# Fitting a minibinder to a Metallosphaera beta-lactamase domain protein

How can a small helical protein cover oily side chains while accommodating the charges beside them? This site on a beta-lactamase domain protein from Metallosphaera poses that problem: leucine, methionine and isoleucine lie among acidic and basic residues, on helices and neighboring strands and loops.

Target: MSIARIAKGVYMVAGKTYGYLANSYLIESEDTFYLVDTGGNEQPTELLRNVLEIAKEKTKSMNVILTSCLRDAAAGAKFLVDMINARIIIHERDSTGLRMGSCAKEEYPATSPFMVIREKKTRLGNLEIIRSSSPTQGSIILRNNDSLFVGASRLTPFDPKIKYIFGLYEYKRY

Starting binder, 66 residues: DEEEDKKIFDELVKVIGEWSNGSLERKRELKPEILSIVKKLSPDALALFKFLMAFRKKFKKVMLSN

A model of the two together, with the target as the first chain:
Amino acid sequence: MSIARIAKGVYMVAGKTYGYLANSYLIESEDTFYLVDTGGNEQPTELLRNVLEIAKEKTKSMNVILTSCLRDAAAGAKFLVDMINARIIIHERDSTGLRMGSCAKEEYPATSPFMVIREKKTRLGNLEIIRSSSPTQGSIILRNNDSLFVGASRLTPFDPKIKYIFGLYEYKRY
Amino acid sequence: DEEEDKKIFDELVKVIGEWSNGSLERKRELKPEILSIVKKLSPDALALFKFLMAFRKKFKKVMLSN
Repeated sequence: MSIARIAKGVYMVAGKTYGYLANSYLIESEDTFYLVDTGGNEQPTELLRNVLEIAKEKTKSMNVILTSCLRDAAAGAKFLVDMINARIIIHERDSTGLRMGSCAKEEYPATSPFMVIREKKTRLGNLEIIRSSSPTQGSIILRNNDSLFVGASRLTPFDPKIKYIFGLYEYKRY
Repeated sequence: DEEEDKKIFDELVKVIGEWSNGSLERKRELKPEILSIVKKLSPDALALFKFLMAFRKKFKKVMLSN
């Protein structure tokens, strides 16, 4: 099955079409790939295959940004660390949930982050990262060009430059 | 068949995941199963597996050590 490119440099690598409870996206930004969330699946084999197909030999490492510690965002992080030495990135305020594998009364395999974000606003390459603090204290929103990655946050953009809002359960094109 | 290749590759990934989380005894039991699945891979799936192995140097070392 072909992998869906849903915006410039953005691929959906997990969602309902793969039998997943939540969406996950792969961002190609310059020479770097960022996987956003893990599809709400503790063993996301289809997600991993999709990522490998897109990345191929273009990268030697895989960055995984978790928009929150919610199970629907973070459940596959341990599997990806085990399988591809994934570099897990999460906000400090949600990092305990990831390390314990427990967040918002849901459990999943625990892992340690490679990197924690401590700021309310920062950058990771060309990605802007903003702590939204909703629904969890360490929830973040990512911006890559005209795309927002909002996790479980509910947003209606009023910025005319935003063309896409990519969430855990749906995405919208404006 | 492209769908069969994906099925075999996905099975391989699941068994490697079980290997990664297993005791030393379980790892020993799973090694021949993993090697058997690798032999079933098409050339395209094998290339993808080799790319996966580039991320997993420790796993590759153990599988080659007999």

Every structure and verdict here comes from computation, with no affinity measured. Each variant makes a replacement in the running best binder and is compared with it.

## Val13Phe

Problem. Val13, in the binder's first helix, touches target Thr45 and Phe79. Would you expect Val13Phe to be a gain or a loss for binding?

Solution. Seemingly a loss, by prediction, and the variant cannot be placed reliably on the target. The larger ring may be hard to accommodate in this particular binder. Val13 stays.

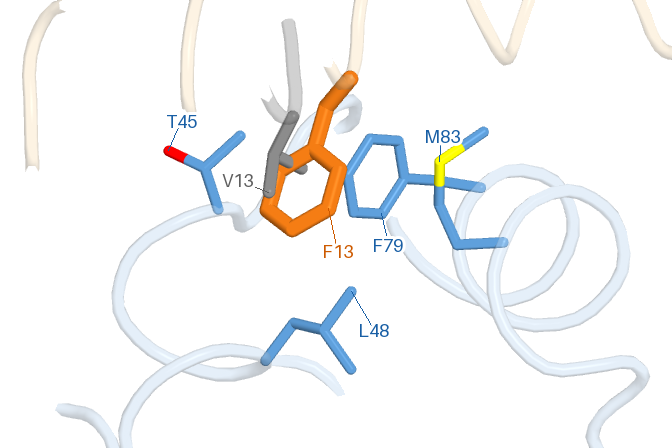
Val13Phe near target Thr45, Leu48, Phe79 and Met83, with the old side chain gray, the new one orange and target residues blue. Here and below, any dashes link polar atoms that lie close in one sampled model; some don't hold up in repeat predictions, and the text doesn't count them.

## Glu4Lys

Problem. Binder Glu4, also in the first helix, has no lasting contact with the target. Is predicted binding gained or reduced with Glu4Lys?

Solution. Neither; it is essentially unchanged. Lys4 also stays clear of the target, which probably explains why reversing the charge matters little. Binder Asn21 gains a hydrogen bond to target Lys78, without evident benefit. Glu4 stays.

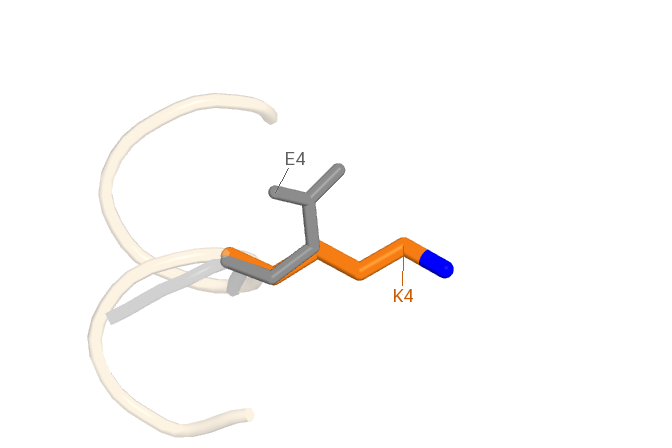
Glu4Lys, with no target residue near enough to draw.

## Arg56Asn

Problem. Binder Arg56, in the loop after the third helix, hydrogen-bonds to the backbone of target Asp82 and rests against Met83. Is the binder predicted to bind better with Arg56Asn?

Solution. Yes, far better. Asn56 hydrogen-bonds to the backbones of both target residues. Binder Val13 now reaches target Met83, Ser20 meets target Asp82, and Asn21 bonds to target Lys78, although Phe51 loses target Ala55. A short amide plausibly fits this backbone more closely than a long, flexible arginine. This variant becomes the running best.

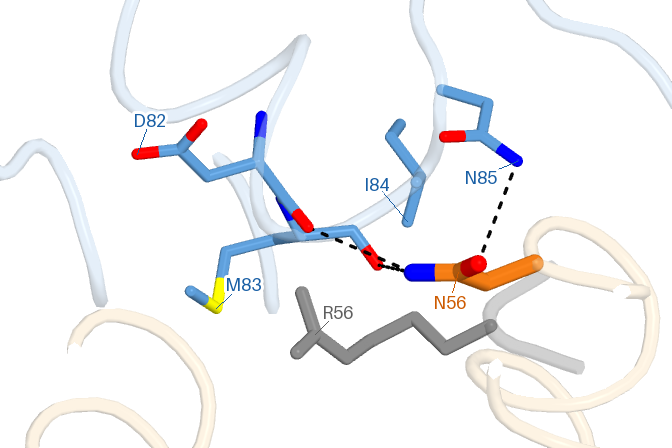
Arg56Asn beside target Asp82, Met83, Ile84 and Asn85.

## Phe55Asn

Problem. Phe55, in the binder's third helix, lies against target Leu52, Ile84 and the stretch from Thr59 to Met62. Does predicted binding survive Phe55Asn intact?

Solution. No, it weakens sharply, and no dependable binding arrangement emerges. A small polar amide probably cannot replace the ring's broad nonpolar surface. Phe55 stays.

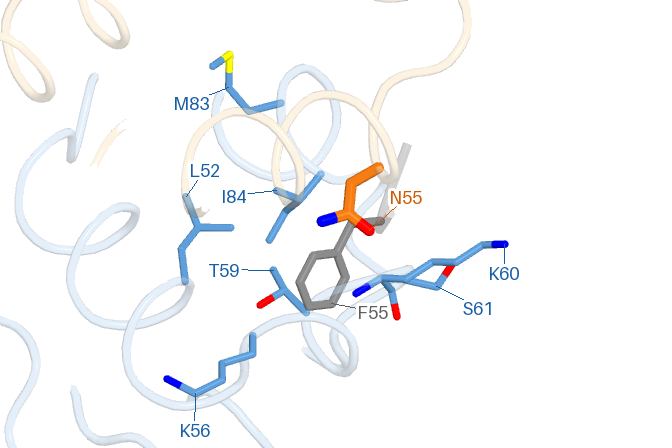
Phe55Asn among target Leu52, Lys60, Ser61 and Ile84.

## Phe51Leu

Problem. Binder Phe51, a helical turn earlier, touches target Leu52, Lys56 and Glu57. Does Phe51Leu strengthen or weaken the modelled complex?

Solution. It does neither. Leu51 keeps target Leu52 and Lys56 but lets go of Glu57, and the contact between binder Leu52 and target Leu52 lapses. The aromatic ring appears dispensable here. The running best is unchanged.

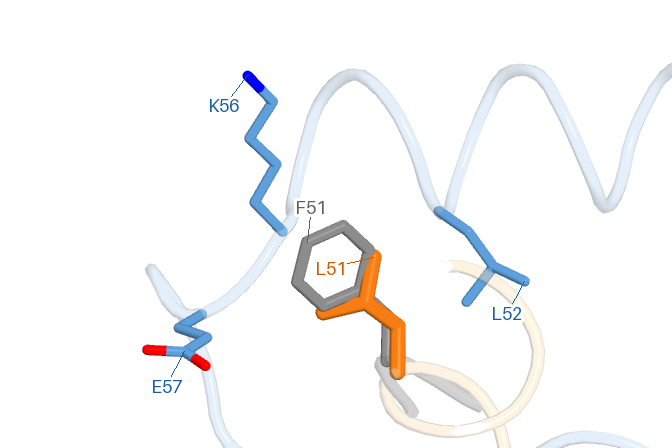
Phe51Leu beside target Leu52, Lys56 and Glu57.

## Leu52Asp

Problem. Binder Leu52, in the third helix, meets the target's own Leu52. Would you call Leu52Asp a gain or a loss for binding?

Solution. A large predicted loss, with the binder's placement left uncertain. Pressing a carboxylate against leucine would strip away its water without supplying a polar partner, a likely cause. Binder Leu52 stays.

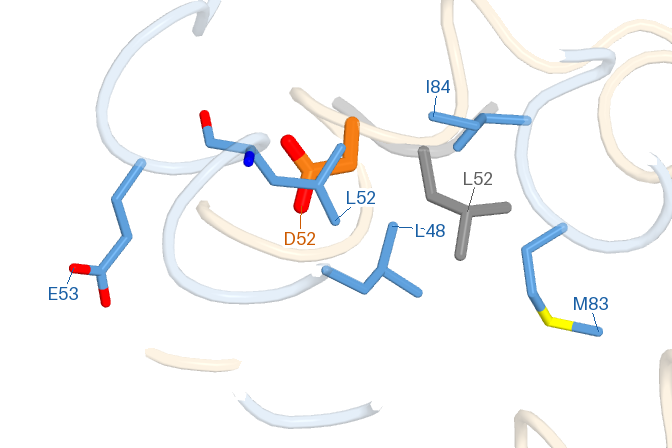
Leu52Asp laid onto the earlier design's pose, near target Leu48, Leu52, Met83 and Ile84.

## Leu46Gln

Problem. Binder Leu46 sits in the third helix without any consistent target contact. Is predicted binding gained or reduced with Leu46Gln?

Solution. Gained. Gln46 makes no regular contact either, though binder Phe9 now touches target Thr45. The contacts do not explain the improvement, which may be indirect. This variant becomes the running best.

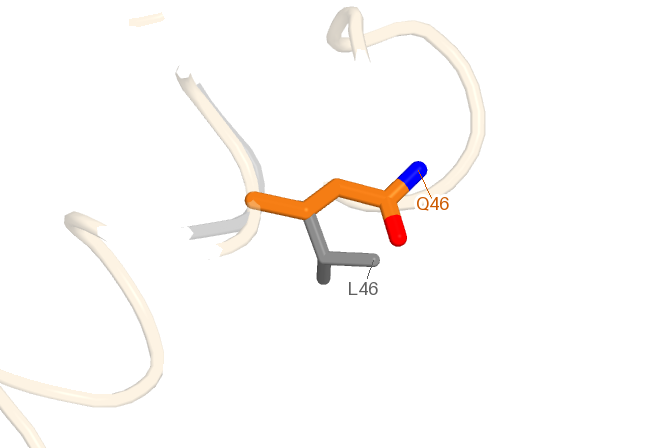
Leu46Gln, with no target residue close enough to show.

## Phe51Thr

Problem. Binder Phe51 still lies against target Leu52, Lys56 and Glu57. Is the binder expected to bind better with Phe51Thr?

Solution. Yes, better. Thr51 touches target Leu52, Ala55 and Lys56. Binder Phe55 also reaches target Ala55, while leaving Thr59 and Lys60. Since leucine makes no difference, threonine's more compact shape may be what lets the helix settle toward the target's alanine. Thr51 joins the running best.

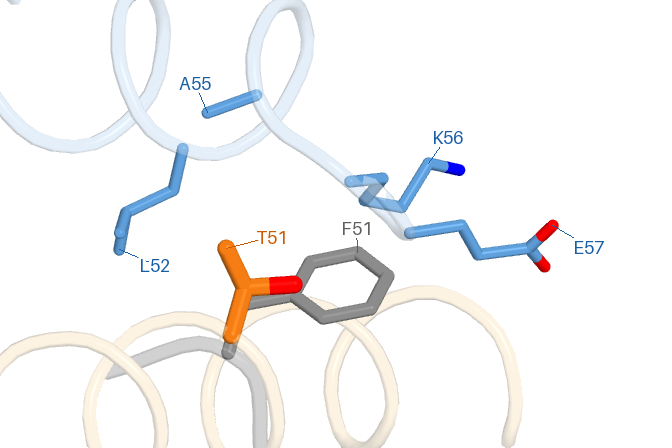
Phe51Thr near target Leu52, Ala55, Lys56 and Glu57.

## Leu48Phe

Problem. Binder Leu48, in the third helix, rests against target Leu52 and Glu53. Does modelled binding survive Leu48Phe intact?

Solution. No, it weakens greatly. The binder shifts, and Phe48 meets target Leu48 and Arg49 instead. New contacts form elsewhere, but the salt bridge from binder Asp10 to target Arg49 breaks, as does the hydrogen bond from binder Asn21 to target Asp82. The ring seems to fit leucine's space poorly. Binder Leu48 stays.

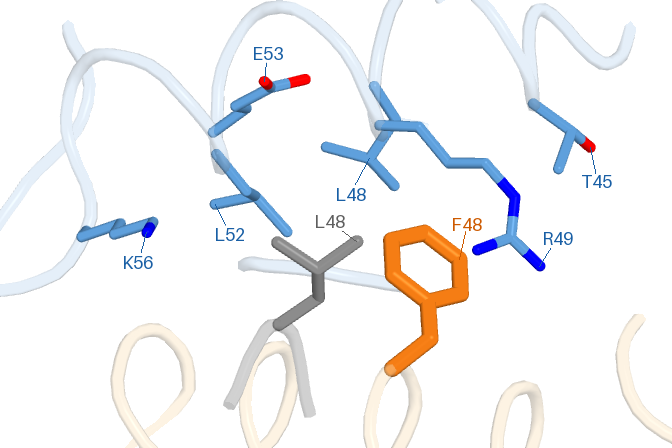
Leu48Phe near target Leu48, Arg49, Leu52 and Glu53.

## Leu48Asp

Problem. Start again from binder Leu48, against target Leu52 and Glu53. Does Leu48Asp strengthen or weaken the predicted complex?

Solution. It weakens it greatly. Asp48 only grazes those residues, the binder moves, and its Thr51 loses target Ala55. Aspartate offers little nonpolar surface and may repel target Glu53. Both shape and oiliness appear to matter, and the leucine stays.

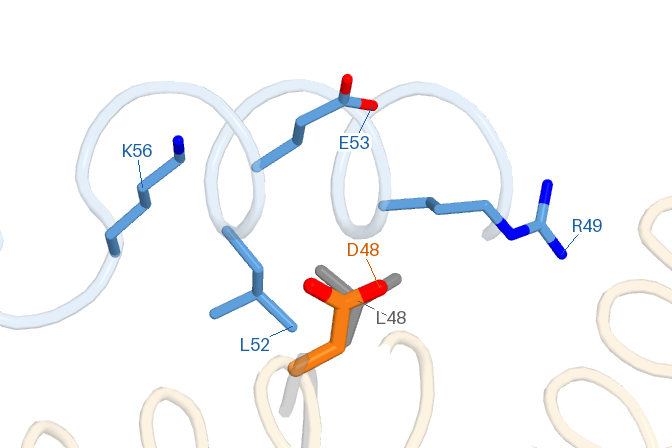
Leu48Asp near target Arg49, Leu52, Glu53 and Lys56.

## Phe55Ala

Problem. Binder Phe55 now touches target Leu52, Ala55, Ser61, Met62 and Ile84. In your view, is Phe55Ala a gain or a loss for binding?

Solution. A large loss, as predicted by the modelling. Ala55 keeps target Ile84 but otherwise meets only Thr59 and Lys60. Like charges draw together: binder Asp10 with target Glu46, and binder Lys57 with target Lys60. Together with the asparagine result, this suggests that the position needs nonpolar bulk. Phe55 stays.

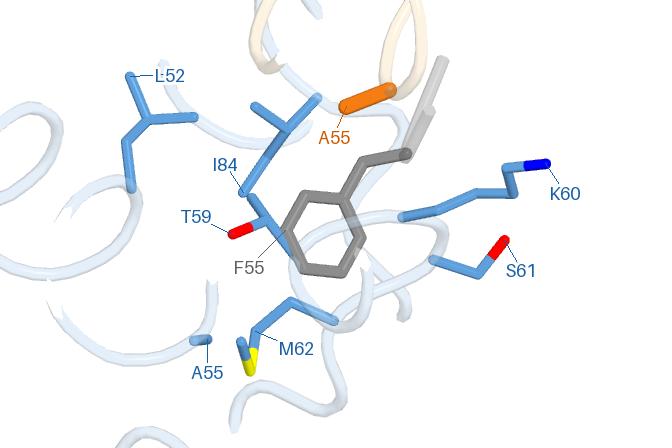
Phe55Ala among target Leu52, Thr59, Lys60, Met62 and Ile84.

## Ser20Gly

Problem. Binder Ser20, in the first helix, touches and hydrogen-bonds to target Asp82. Is predicted binding gained or reduced with Ser20Gly?

Solution. Reduced, by a wide margin. Gly20 has no persistent target contact, and binder Leu52 loses target Met83. Losing the hydroxyl is a likely cause, and glycine may also loosen the helix. Ser20 stays.

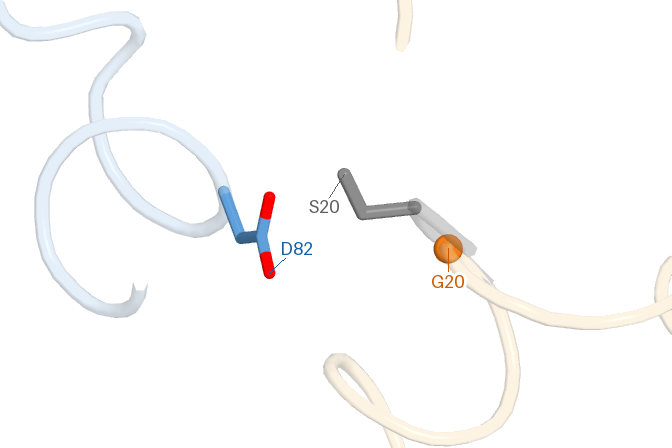
Ser20Gly beside target Asp82.

## Val13Phe in the current binder

Problem. In the running best, binder Val13 touches target Thr45, Phe79 and Met83. Is the binder predicted to bind better with Val13Phe?

Solution. No, about the same. Phe13 keeps those partners and adds target Leu48 and Arg49, while binder Asp10 gains a hydrogen bond to target Thr45. Extra contacts need not mean a better design. The ring's earlier penalty apparently depends on the rest of the binder, though no single intervening replacement can be credited with lifting it. Val13 stays.

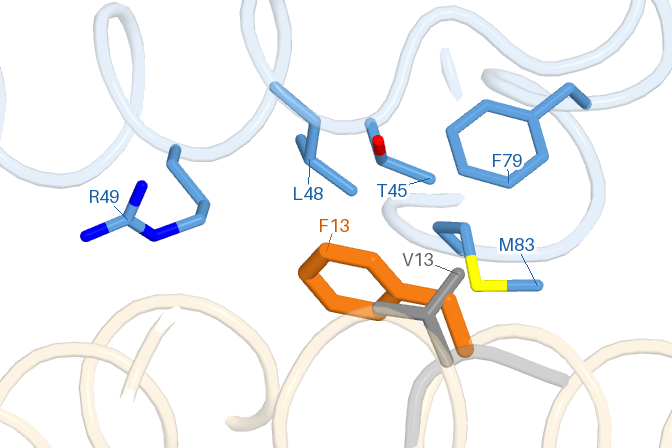
Val13Phe among target Thr45, Leu48, Arg49, Phe79 and Met83.

## Leu52Ile

Problem. Binder Leu52 now spans target Leu52 and Met83. Does predicted binding survive Leu52Ile intact?

Solution. Yes, essentially intact. Ile52 keeps target Leu52 but loses Met83, and binder Phe55 loses target Leu52. Similar size and oiliness probably make isoleucine an adequate substitute. The running best keeps leucine.

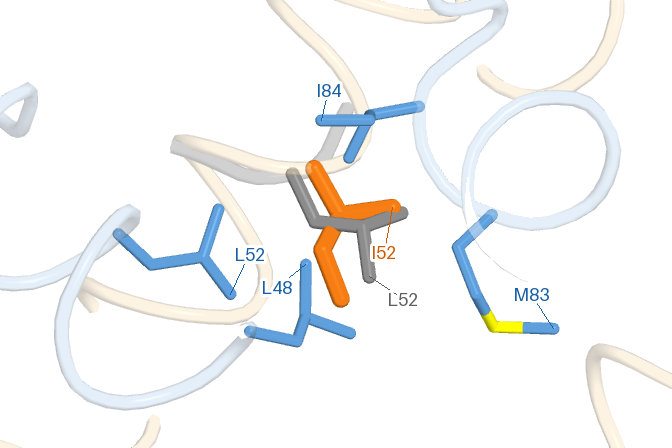
Leu52Ile near target Leu48, Leu52, Met83 and Ile84.

## Phe9Tyr

Problem. Binder Phe9, in the first helix, rests against target Thr45. Does Phe9Tyr strengthen or weaken the computed complex?

Solution. It weakens it severely. Tyr9 touches target Arg49 and hydrogen-bonds to its backbone, but the binder shifts. Binder Asp10 loses its salt bridge to that arginine, while binder Thr51 and Leu52 lose target Ala55 and Met83, respectively. Satisfying the added hydroxyl seems to cost the wider fit. Phe9 stays.

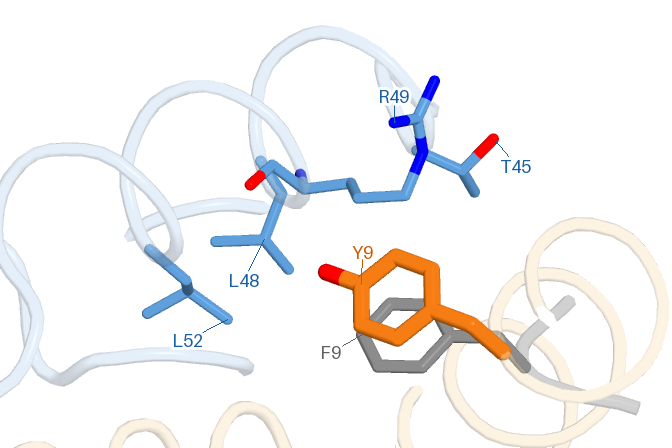
Phe9Tyr near target Thr45, Leu48, Arg49 and Leu52.

## Lys6Arg

Problem. Binder Lys6, in the first helix, lies alongside target Arg49. Would you judge Lys6Arg a gain or a loss for binding?

Solution. Seemingly neither; the prediction is a wash. Arg6 forms a salt bridge with target Glu46 but also holds its positive charge against target Arg49. Attraction and repulsion may cancel. Lys6 stays.

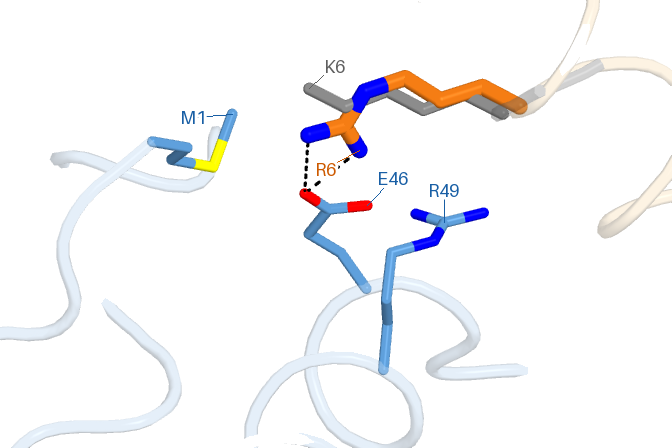
Lys6Arg near target Met1, Glu46 and Arg49.

## Thr51Glu

Problem. Binder Thr51 touches target Leu52, Ala55 and Lys56. Is predicted binding gained or reduced with Thr51Glu?

Solution. Greatly reduced, and the modelling finds no convincing placement. Phenylalanine, leucine and threonine are all tolerated here, so charge is the likely trouble. Despite nearby target Lys56, a carboxylate may sit badly beside target Leu52 and Glu57. Thr51 stays.

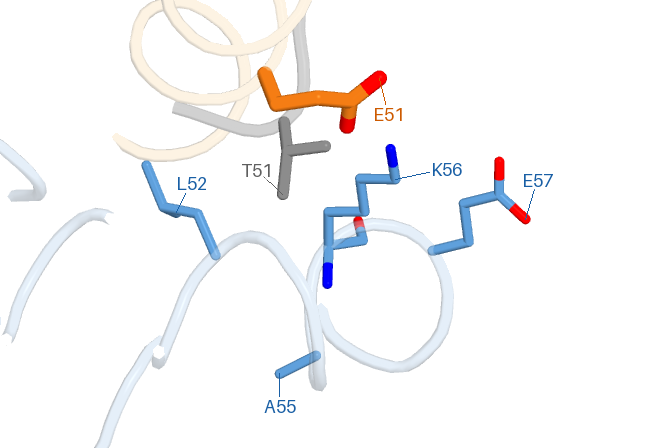
Thr51Glu beside target Leu52, Ala55, Lys56 and Glu57.

## Leu52Thr

Problem. Binder Leu52 still contacts target Leu52 and Met83. Is the binder expected to bind better with Leu52Thr?

Solution. No, far worse, and its position on the target becomes doubtful. Isoleucine is also branched near the backbone yet is tolerated, so threonine's smaller size and polar hydroxyl are likelier causes, consistent with the aspartate result. The leucine stays.

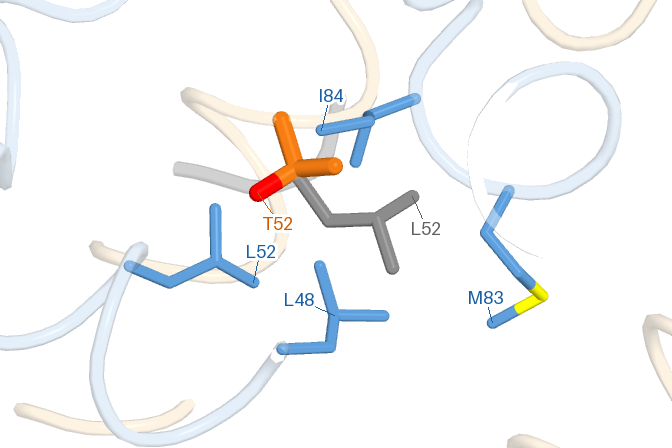
Leu52Thr near target Leu48, Leu52, Met83 and Ile84.

## The resulting design

The best design overall is Leu46Gln/Phe51Thr/Arg56Asn. Its interface is modelled with confidence, and it is predicted to bind far better than the starting binder.

Final sequence: DEEEDKKIFDELVKVIGEWSNGSLERKRELKPEILSIVKKLSPDAQALFKTLMAFNKKFKKVMLSN

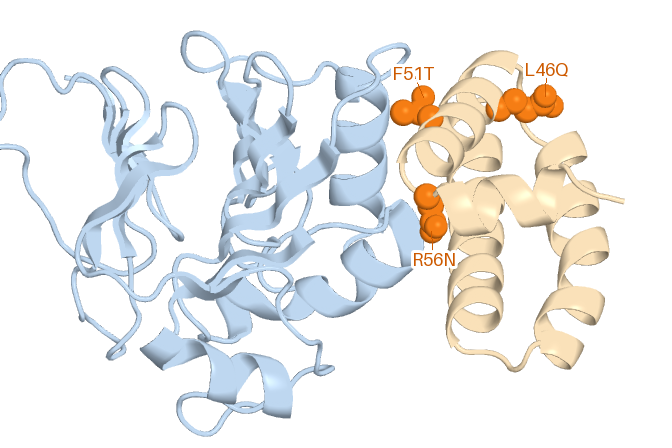
The final complex, target pale blue and binder pale orange, with side chains that differ from the start as orange spheres.

## What this target wants from a binder

The predictions favor nonpolar cover for target Leu52, Met83 and Ile84, supplied by the binder's third helix: leucine at 48, leucine or isoleucine at 52, and bulky phenylalanine at 55. Compact, uncharged threonine does best of those tried at binder position 51. In the first helix, the favored design sets Phe9 and Val13 against target Thr45, with Val13 also reaching target Phe79 and Met83.

Around this patch, the predictions favor short polar side chains: binder Asn56 for the backbone of target Asp82 and Met83, and binder Ser20 for target Asp82. The final model also pairs binder Asn21 with target Lys78 and Asp82, and binder Asp10 with target Arg49, though neither binder position is tested directly. Away from the interface, glutamine is preferred to leucine at binder position 46, for unclear reasons.

In the binder, the predictions disfavor acids at 48, 51 and 52, threonine at 52, small side chains at 55, and glycine at 20. They also disfavor phenylalanine at 48 and tyrosine at 9, whose new contacts come with a shifted binder and a broken salt bridge.